The target was ribosome-binding factor A from an unclassified Candidatus Omnitrophota bacterium.

Target sequence: MSRLERVAQQLKREISKILLSEVQDPRIGFLTVTNVKVSPDLRVAKVYYTILGDEKLRESTQEGLESATRYIRRLVAHRMKIKFIPEIRFYFDSELTRRLKVDKILDELRDETMEFDKEEDSSEQ

Starting minibinder sequence: QSIRAEILQRLANEKIQPFVEKGKVSPELYKLYKEFQLHVIDGNEDEAEEALEKIIKELKKLQ

The predicted pose of the binder on its target:
Amino acid sequence: MSRLERVAQQLKREISKILLSEVQDPRIGFLTVTNVKVSPDLRVAKVYYTILGDEKLRESTQEGLESATRYIRRLVAHRMKIKFIPEIRFYFDSELTRRLKVDKILDELRDETMEFDKEEDSSEQ
Amino acid sequence: QSIRAEILQRLANEKIQPFVEKGKVSPELYKLYKEFQLHVIDGNEDEAEEALEKIIKELKKLQ
């Protein structure tokens, strides 16, 4: 597991716990953090989330998350022992986007012919 | 993020979503959802399943 992947997984865990236990904003609905992606320089963490409900609840949740971002970052700094805490940015992770990611993973697992196709293409490398 | 945890999360979402859409939610439902999520995060899959059972019981009360 790379350092970048380890930091991302730890951020996902800690941010999720902070949102569940330390943030008391009524605008935030039934939220799940689905993924965290960290820039290679560790300056930015993109936090992807889903919520249950309609568009109005999604909008209110995004507002609540944005208002809590500085607080969340401070708590992350306290809980994690890394020299620089990334800037935290929240993005809604739509059901379609999650489905496409799962389908892609399944295609990669099934598609051993993908390596075969690469051999045909790589004849020009 | 085990396959079991992903299945439990999808089931929880499927059960809760219609109640949220109808505004049939409660402080207890939010509390139980948070407990469920904490167990999923910690990898406590048996406890997550128990929390999901409590969620389903709470949803029956909210029907």

All structures and binding effects described here were computed, and none were measured.

## Step 1: L38->I and I41->Q

Together, L38->I and I41->Q were predicted to impair binding severely. In the binder's second helix, L38 had rested against target K17 and L20, and I41 against target R13, S16 and K17. The variant could not be placed reliably on the target. Reshaping one nonpolar side chain and making the other polar may have spoiled this patch, but neither swap could be blamed alone. The starting sequence remained the working design.

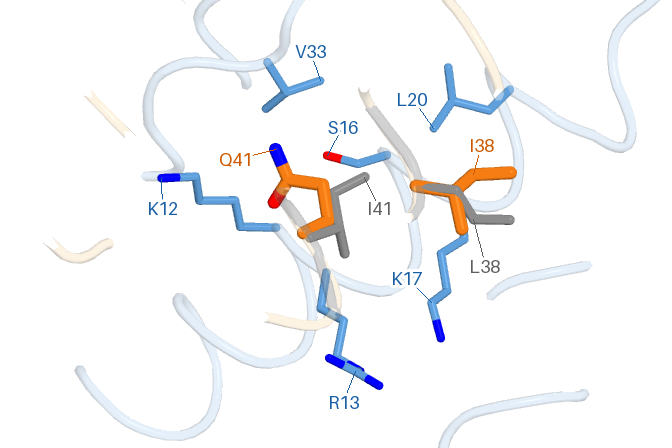
L38->I and I41->Q are laid onto the earlier pose near target R13, S16, K17 and L20, with old side chains gray, new ones orange and target residues blue. Only one of the repeated predictions is pictured each time, with dashes for its possible hydrogen bonds; the description keeps to bonds found in a majority of the models.

## Step 2: K34->Y

The K34->Y variant was compared with the working design, and its predicted binding was judged worse. K34, in the second helix, had touched target L20. Tyrosine kept that contact and also reached target S21, so the contacts did not explain the decline. Lysine was retained.

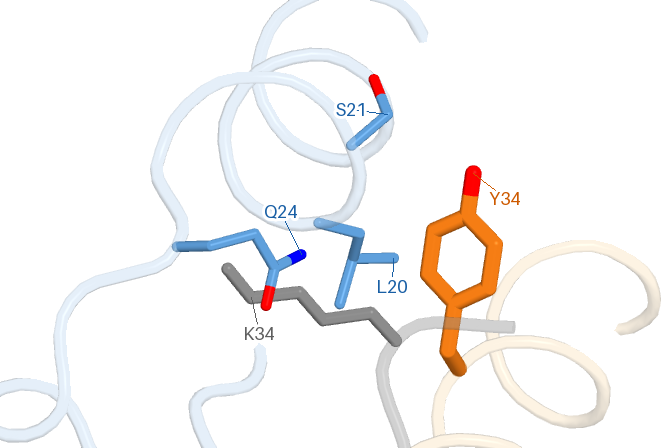
K34->Y is shown with target L20, S21 and Q24.

## Step 3: K34->L

K34->L gave a worse predicted binder. Leucine still met target L20, but the binder shifted, separating its Q17 from target L52 and its I41 from target K17. Pairing two leucines apparently offered too little to offset these losses, and the swap was dropped.

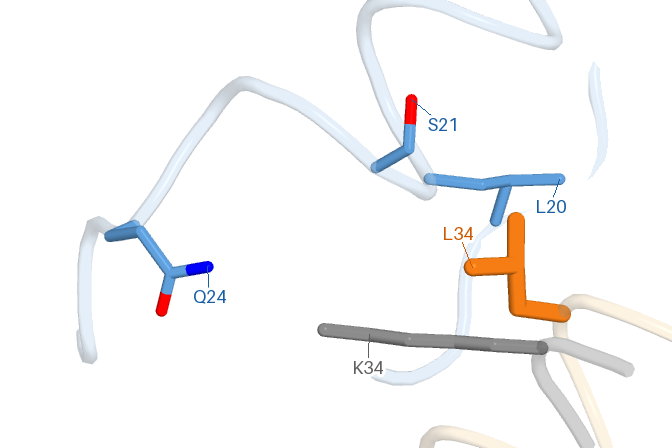
K34->L is shown beside target L20, S21 and Q24.

## Step 4: V25->I

With V25->I introduced, binding was expected to stay about the same. Both side chains lay against target F30 from the loop between the binder's helices, and binder Y30 gained a hydrogen bond to the backbone of target G29. The extra bulk brought no evident benefit, so the working design was unchanged.

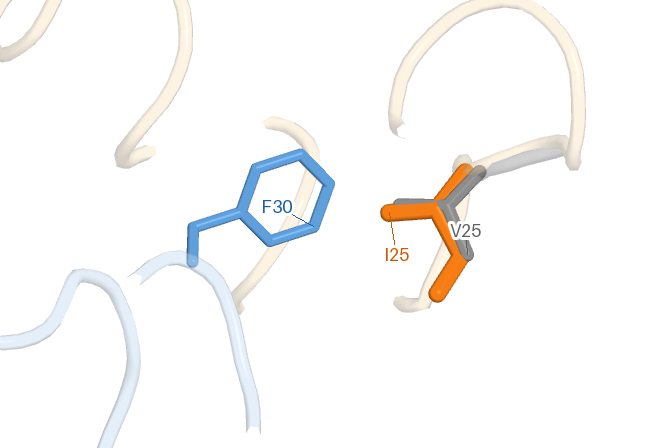
V25->I is shown with target F30.

## Step 5: I41->M

I41->M was predicted to impair binding. Methionine preserved the contacts with target S16 and K17 but lost target R13, while binder L38 parted from target K17. Compact, branched isoleucine may have fitted this face of the target helix better than a long, flexible chain, and it was kept.

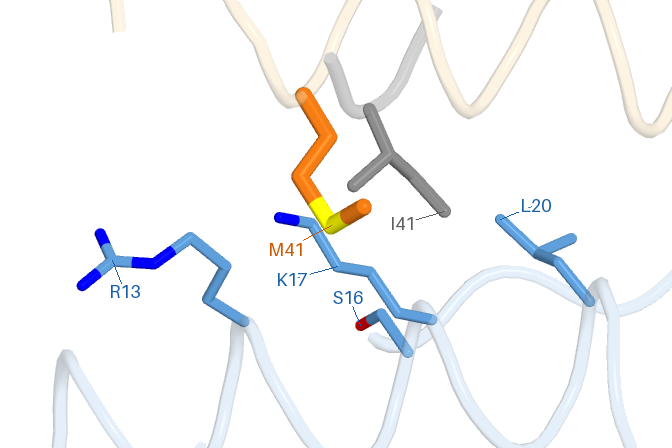
I41->M is shown with target R13, S16, K17 and L20.

## Step 6: L38->F

Set against the working design, the L38->F variant was predicted to bind less well. Phenylalanine touched target K17 and L20, as leucine had, and added target S21. No lost contact explained the result, although a flat ring may have suited the surface less closely. Leucine stayed.

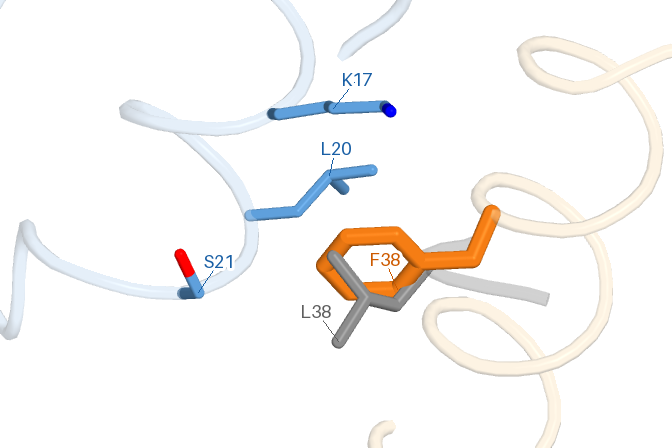
L38->F is shown with target K17, L20 and S21.

## Step 7: K34->F

K34->F yielded a weaker binder in the prediction and was set aside. The ring maintained contact with target L20, while the binder moved and its Q37 gained a hydrogen bond to the backbone of target L31. Tyrosine, leucine and phenylalanine had all reached target L20 yet fared worse, suggesting that lysine's charge or flexibility mattered.

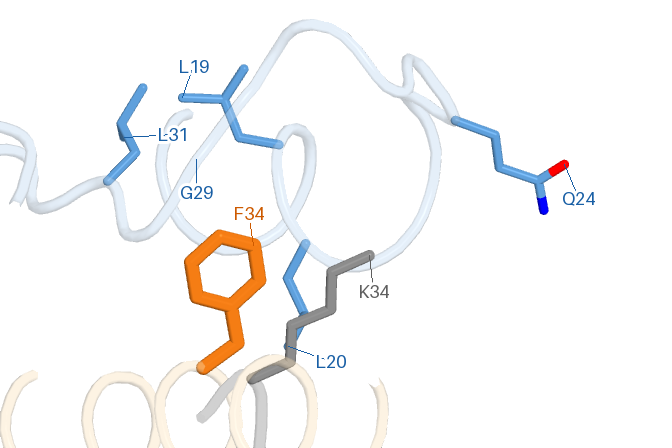
K34->F is shown among target L19, L20, Q24, G29 and L31.

## Step 8: L38->Q

When L38->Q was introduced, modelled binding weakened greatly. Glutamine held target L20 but lost target K17, and binder I41 lost target R13, although binder Q9 gained contact with target T32. Leucine, which was retained, probably matched the hydrocarbon stem of target K17 better than a polar amide could.

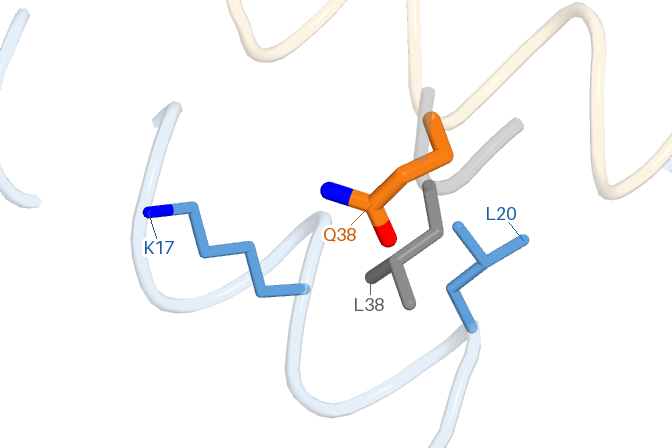
L38->Q is shown with target K17 and L20.

## Step 9: I41->F

I41->F was expected to cause a large loss of binding. Isoleucine had fitted against target R13, S16 and K17, whereas no dependable bound arrangement emerged with phenylalanine. The ring may have been too bulky for a site that seemed sensitive to shape, and the swap was discarded.

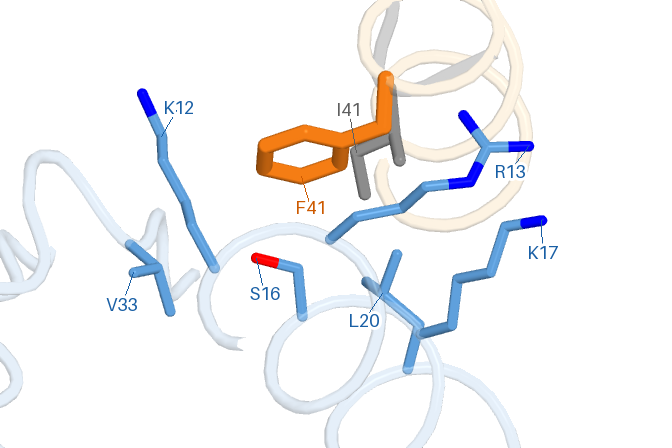
I41->F is laid onto the earlier pose near target R13, S16, K17 and L20.

## Step 10: V25->T

The V25->T variant was assessed against the working design, and its computed binding was better. Threonine kept the loop's contact with target F30, and binder K34 gained a hydrogen bond to the backbone of target L20. Threonine resembles valine in shape but carries a hydroxyl, which may have suited the loop without sacrificing packing. T25 entered the working design.

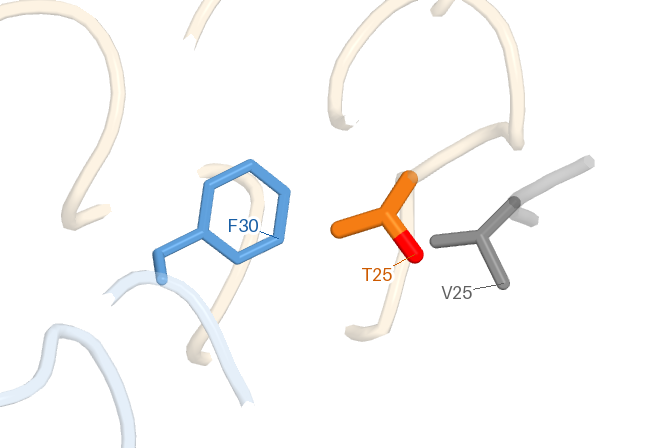
V25->T is shown beside target F30.

## Step 11: D42->P

D42->P produced a far worse predicted binder. In the working design, D42 of the second helix formed salt bridges with target R13 and K17; with proline, the binder's placement became uncertain. Proline lacks both the negative charge and the backbone NH used in helical hydrogen bonding, and either loss could have contributed. Aspartate was kept.

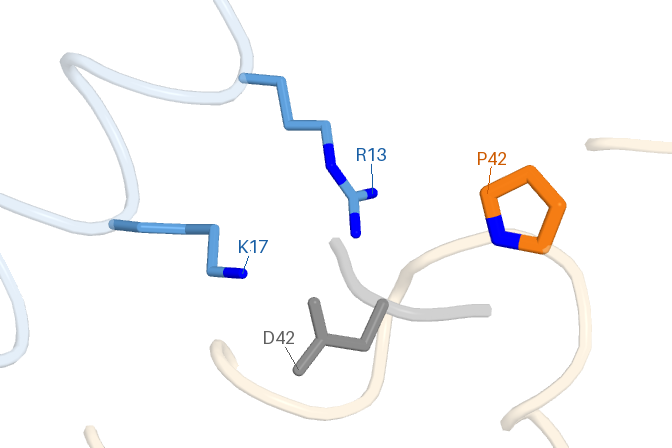
D42->P is laid onto the earlier pose near target R13 and K17.

## Step 12: R10->F and Q17->E

With R10->F and Q17->E in the first helix, binding was expected to weaken. R10 had touched target L106, whereas phenylalanine found no lasting partner. Glutamate kept Q17's contact with target L52 but lost its hydrogen bond to the backbone of target G53, possibly because a carboxylate cannot donate one. Binder V20 also lost target G53. The swaps were not separated, and neither was adopted.

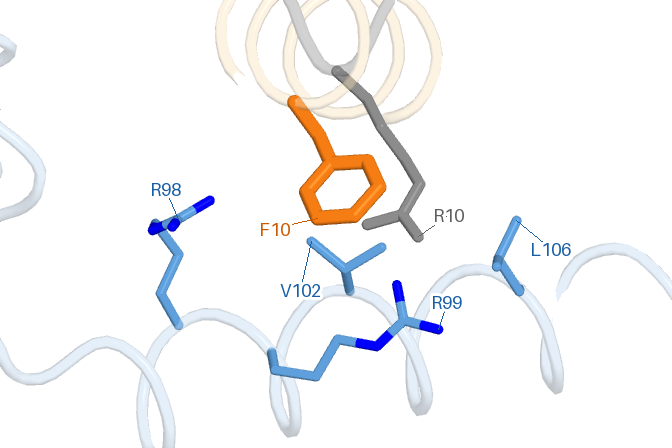
R10->F is shown with target R98, R99, V102 and L106.

## Step 13: N13->D

N13->D was predicted to improve binding. This first-helix position lay against target L52 before and after. Elsewhere, binder Q37 gained a hydrogen bond to the backbone of target L31, while binder D42 lost its salt bridge to target R13. Adding charge at nearly constant size may have adjusted the fit, but the contacts gave no clear explanation. D13 was carried forward.

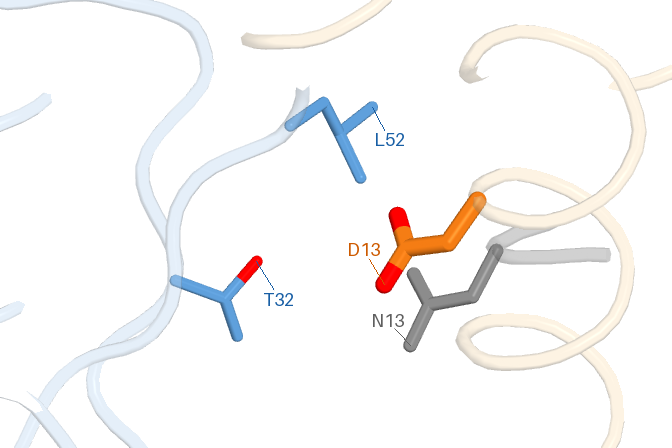
N13->D is shown with target T32 and L52.

## Step 14: E6->W and Q17->L

The variant carrying E6->W and Q17->L in the first helix was judged worse than the working design in predicted binding. E6 had only grazed target I105, and tryptophan made no persistent contact. Leucine still met target L52 but could not form Q17's hydrogen bond to target G53.

Binder V20 also lost target G53, and binder K34 lost its hydrogen bond to target L20. A backbone hydrogen bond from binder I41 and a salt bridge from binder D42, both gained with target R13, apparently did not compensate. Neither swap could be singled out, and both were dropped.

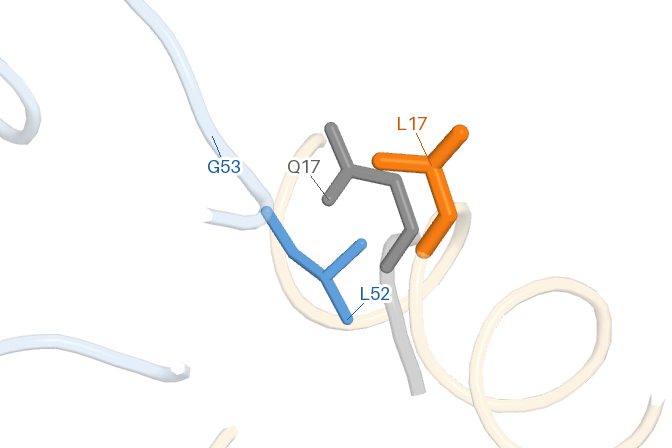
Q17->L is shown with target L52 and G53.

## Step 15: Y30->V

Y30->V made for a much poorer binder in the prediction. From the second helix, Y30 had packed against target G29 and F30 and hydrogen-bonded to the target backbone at I28 and G29. Valine kept only the F30 contact, although binder D42 regained its salt bridge to target R13. This target loop seemed to favor the reach and hydroxyl of tyrosine, which stayed.

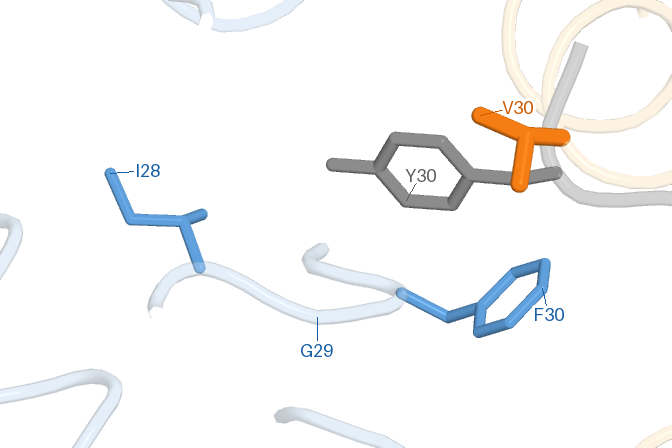
Y30->V is shown with target I28, G29 and F30.

## Step 16: Y33->W and Q37->M

Once Y33->W and Q37->M were introduced into the second helix, computed binding improved. Y33 had touched target F30 and L52 and hydrogen-bonded to target T32; tryptophan instead spanned target L20, F30 and L31. Methionine kept Q37's contact with target L20 but gave up its hydrogen bonds to target L31 and T32. Binder E21 reached target G53, and binder K34 lost its hydrogen bond to target L20.

Broader nonpolar packing may have outweighed the lost hydrogen bonds, though the gain could be assigned only to the pair. Both swaps joined the working design.

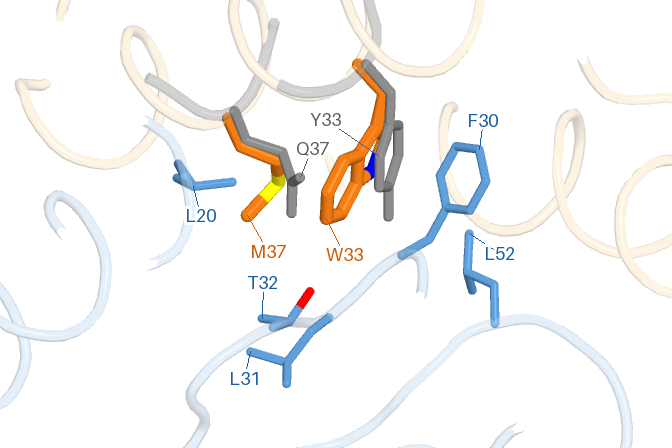
Y33->W and Q37->M are shown with target L20, F30, L31, T32 and L52.

## Step 17: Q9->H

Q9->H made no appreciable difference to predicted binding. Q9, in the first helix, had only brushed target T32, whereas histidine packed against it and formed a hydrogen bond. That bond may merely have repaid the cost of displacing water from the polar groups. Glutamine was retained.

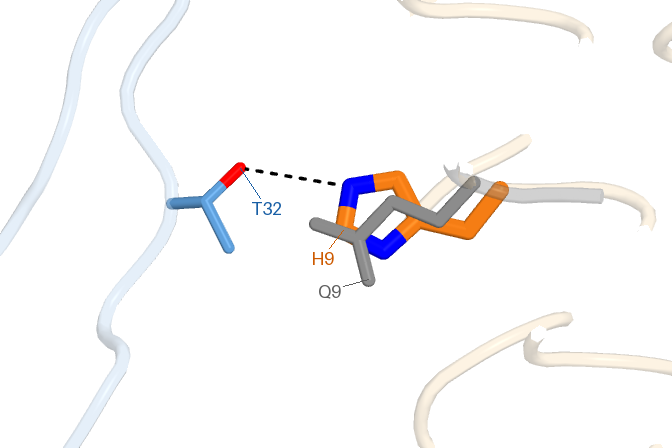
Q9->H is shown with target T32.

## The final design and the target's preferences

The best design overall combined N13->D, V25->T, Y33->W and Q37->M. It was predicted to bind far better than the starting design, and its interface was modelled with confidence.

Final sequence: QSIRAEILQRLADEKIQPFVEKGKTSPELYKLWKEFMLHVIDGNEDEAEEALEKIIKELKKLQ

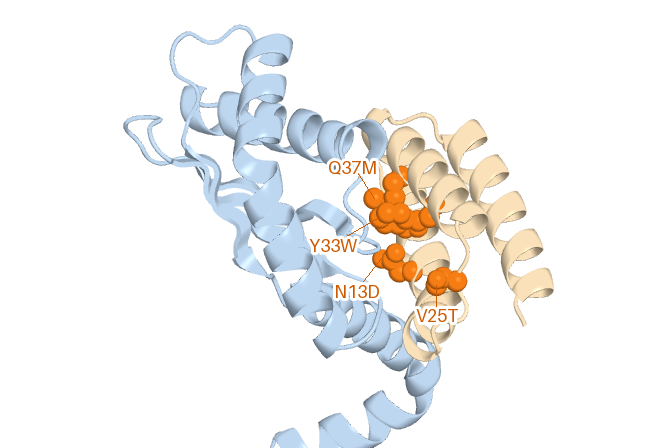
The whole final complex is shown with the target pale blue, the binder pale orange and the side chains that differ from the start as orange spheres.

The predictions favored a binder that covered target L20, F30 and L52 with largely nonpolar surface. Binder I16, V20, T25, L29, Y30 and W33 gathered around target F30, while binder W33, K34, M37 and L38 covered target L20. Binder D13, I16, Q17 and V20 met target L52. Tryptophan at 33 and methionine at 37 were preferred as a pair, and small polar side chains did best at 13 (aspartate) and 25 (threonine).

Along the target helix, the predictions favored branched aliphatic side chains of particular shape, binder L38 and I41, with lysine at 34 and an acidic D42 facing target K17. At the target loops they favored side chains able to hydrogen-bond to the backbone: binder Y30 and, less certainly because it was never changed alone, binder Q17. They argued against phenylalanine or glutamine at 38, methionine or phenylalanine at 41, hydrophobic replacements at 34, valine at 30 and proline at 42. Added contacts alone did not ensure better predicted binding.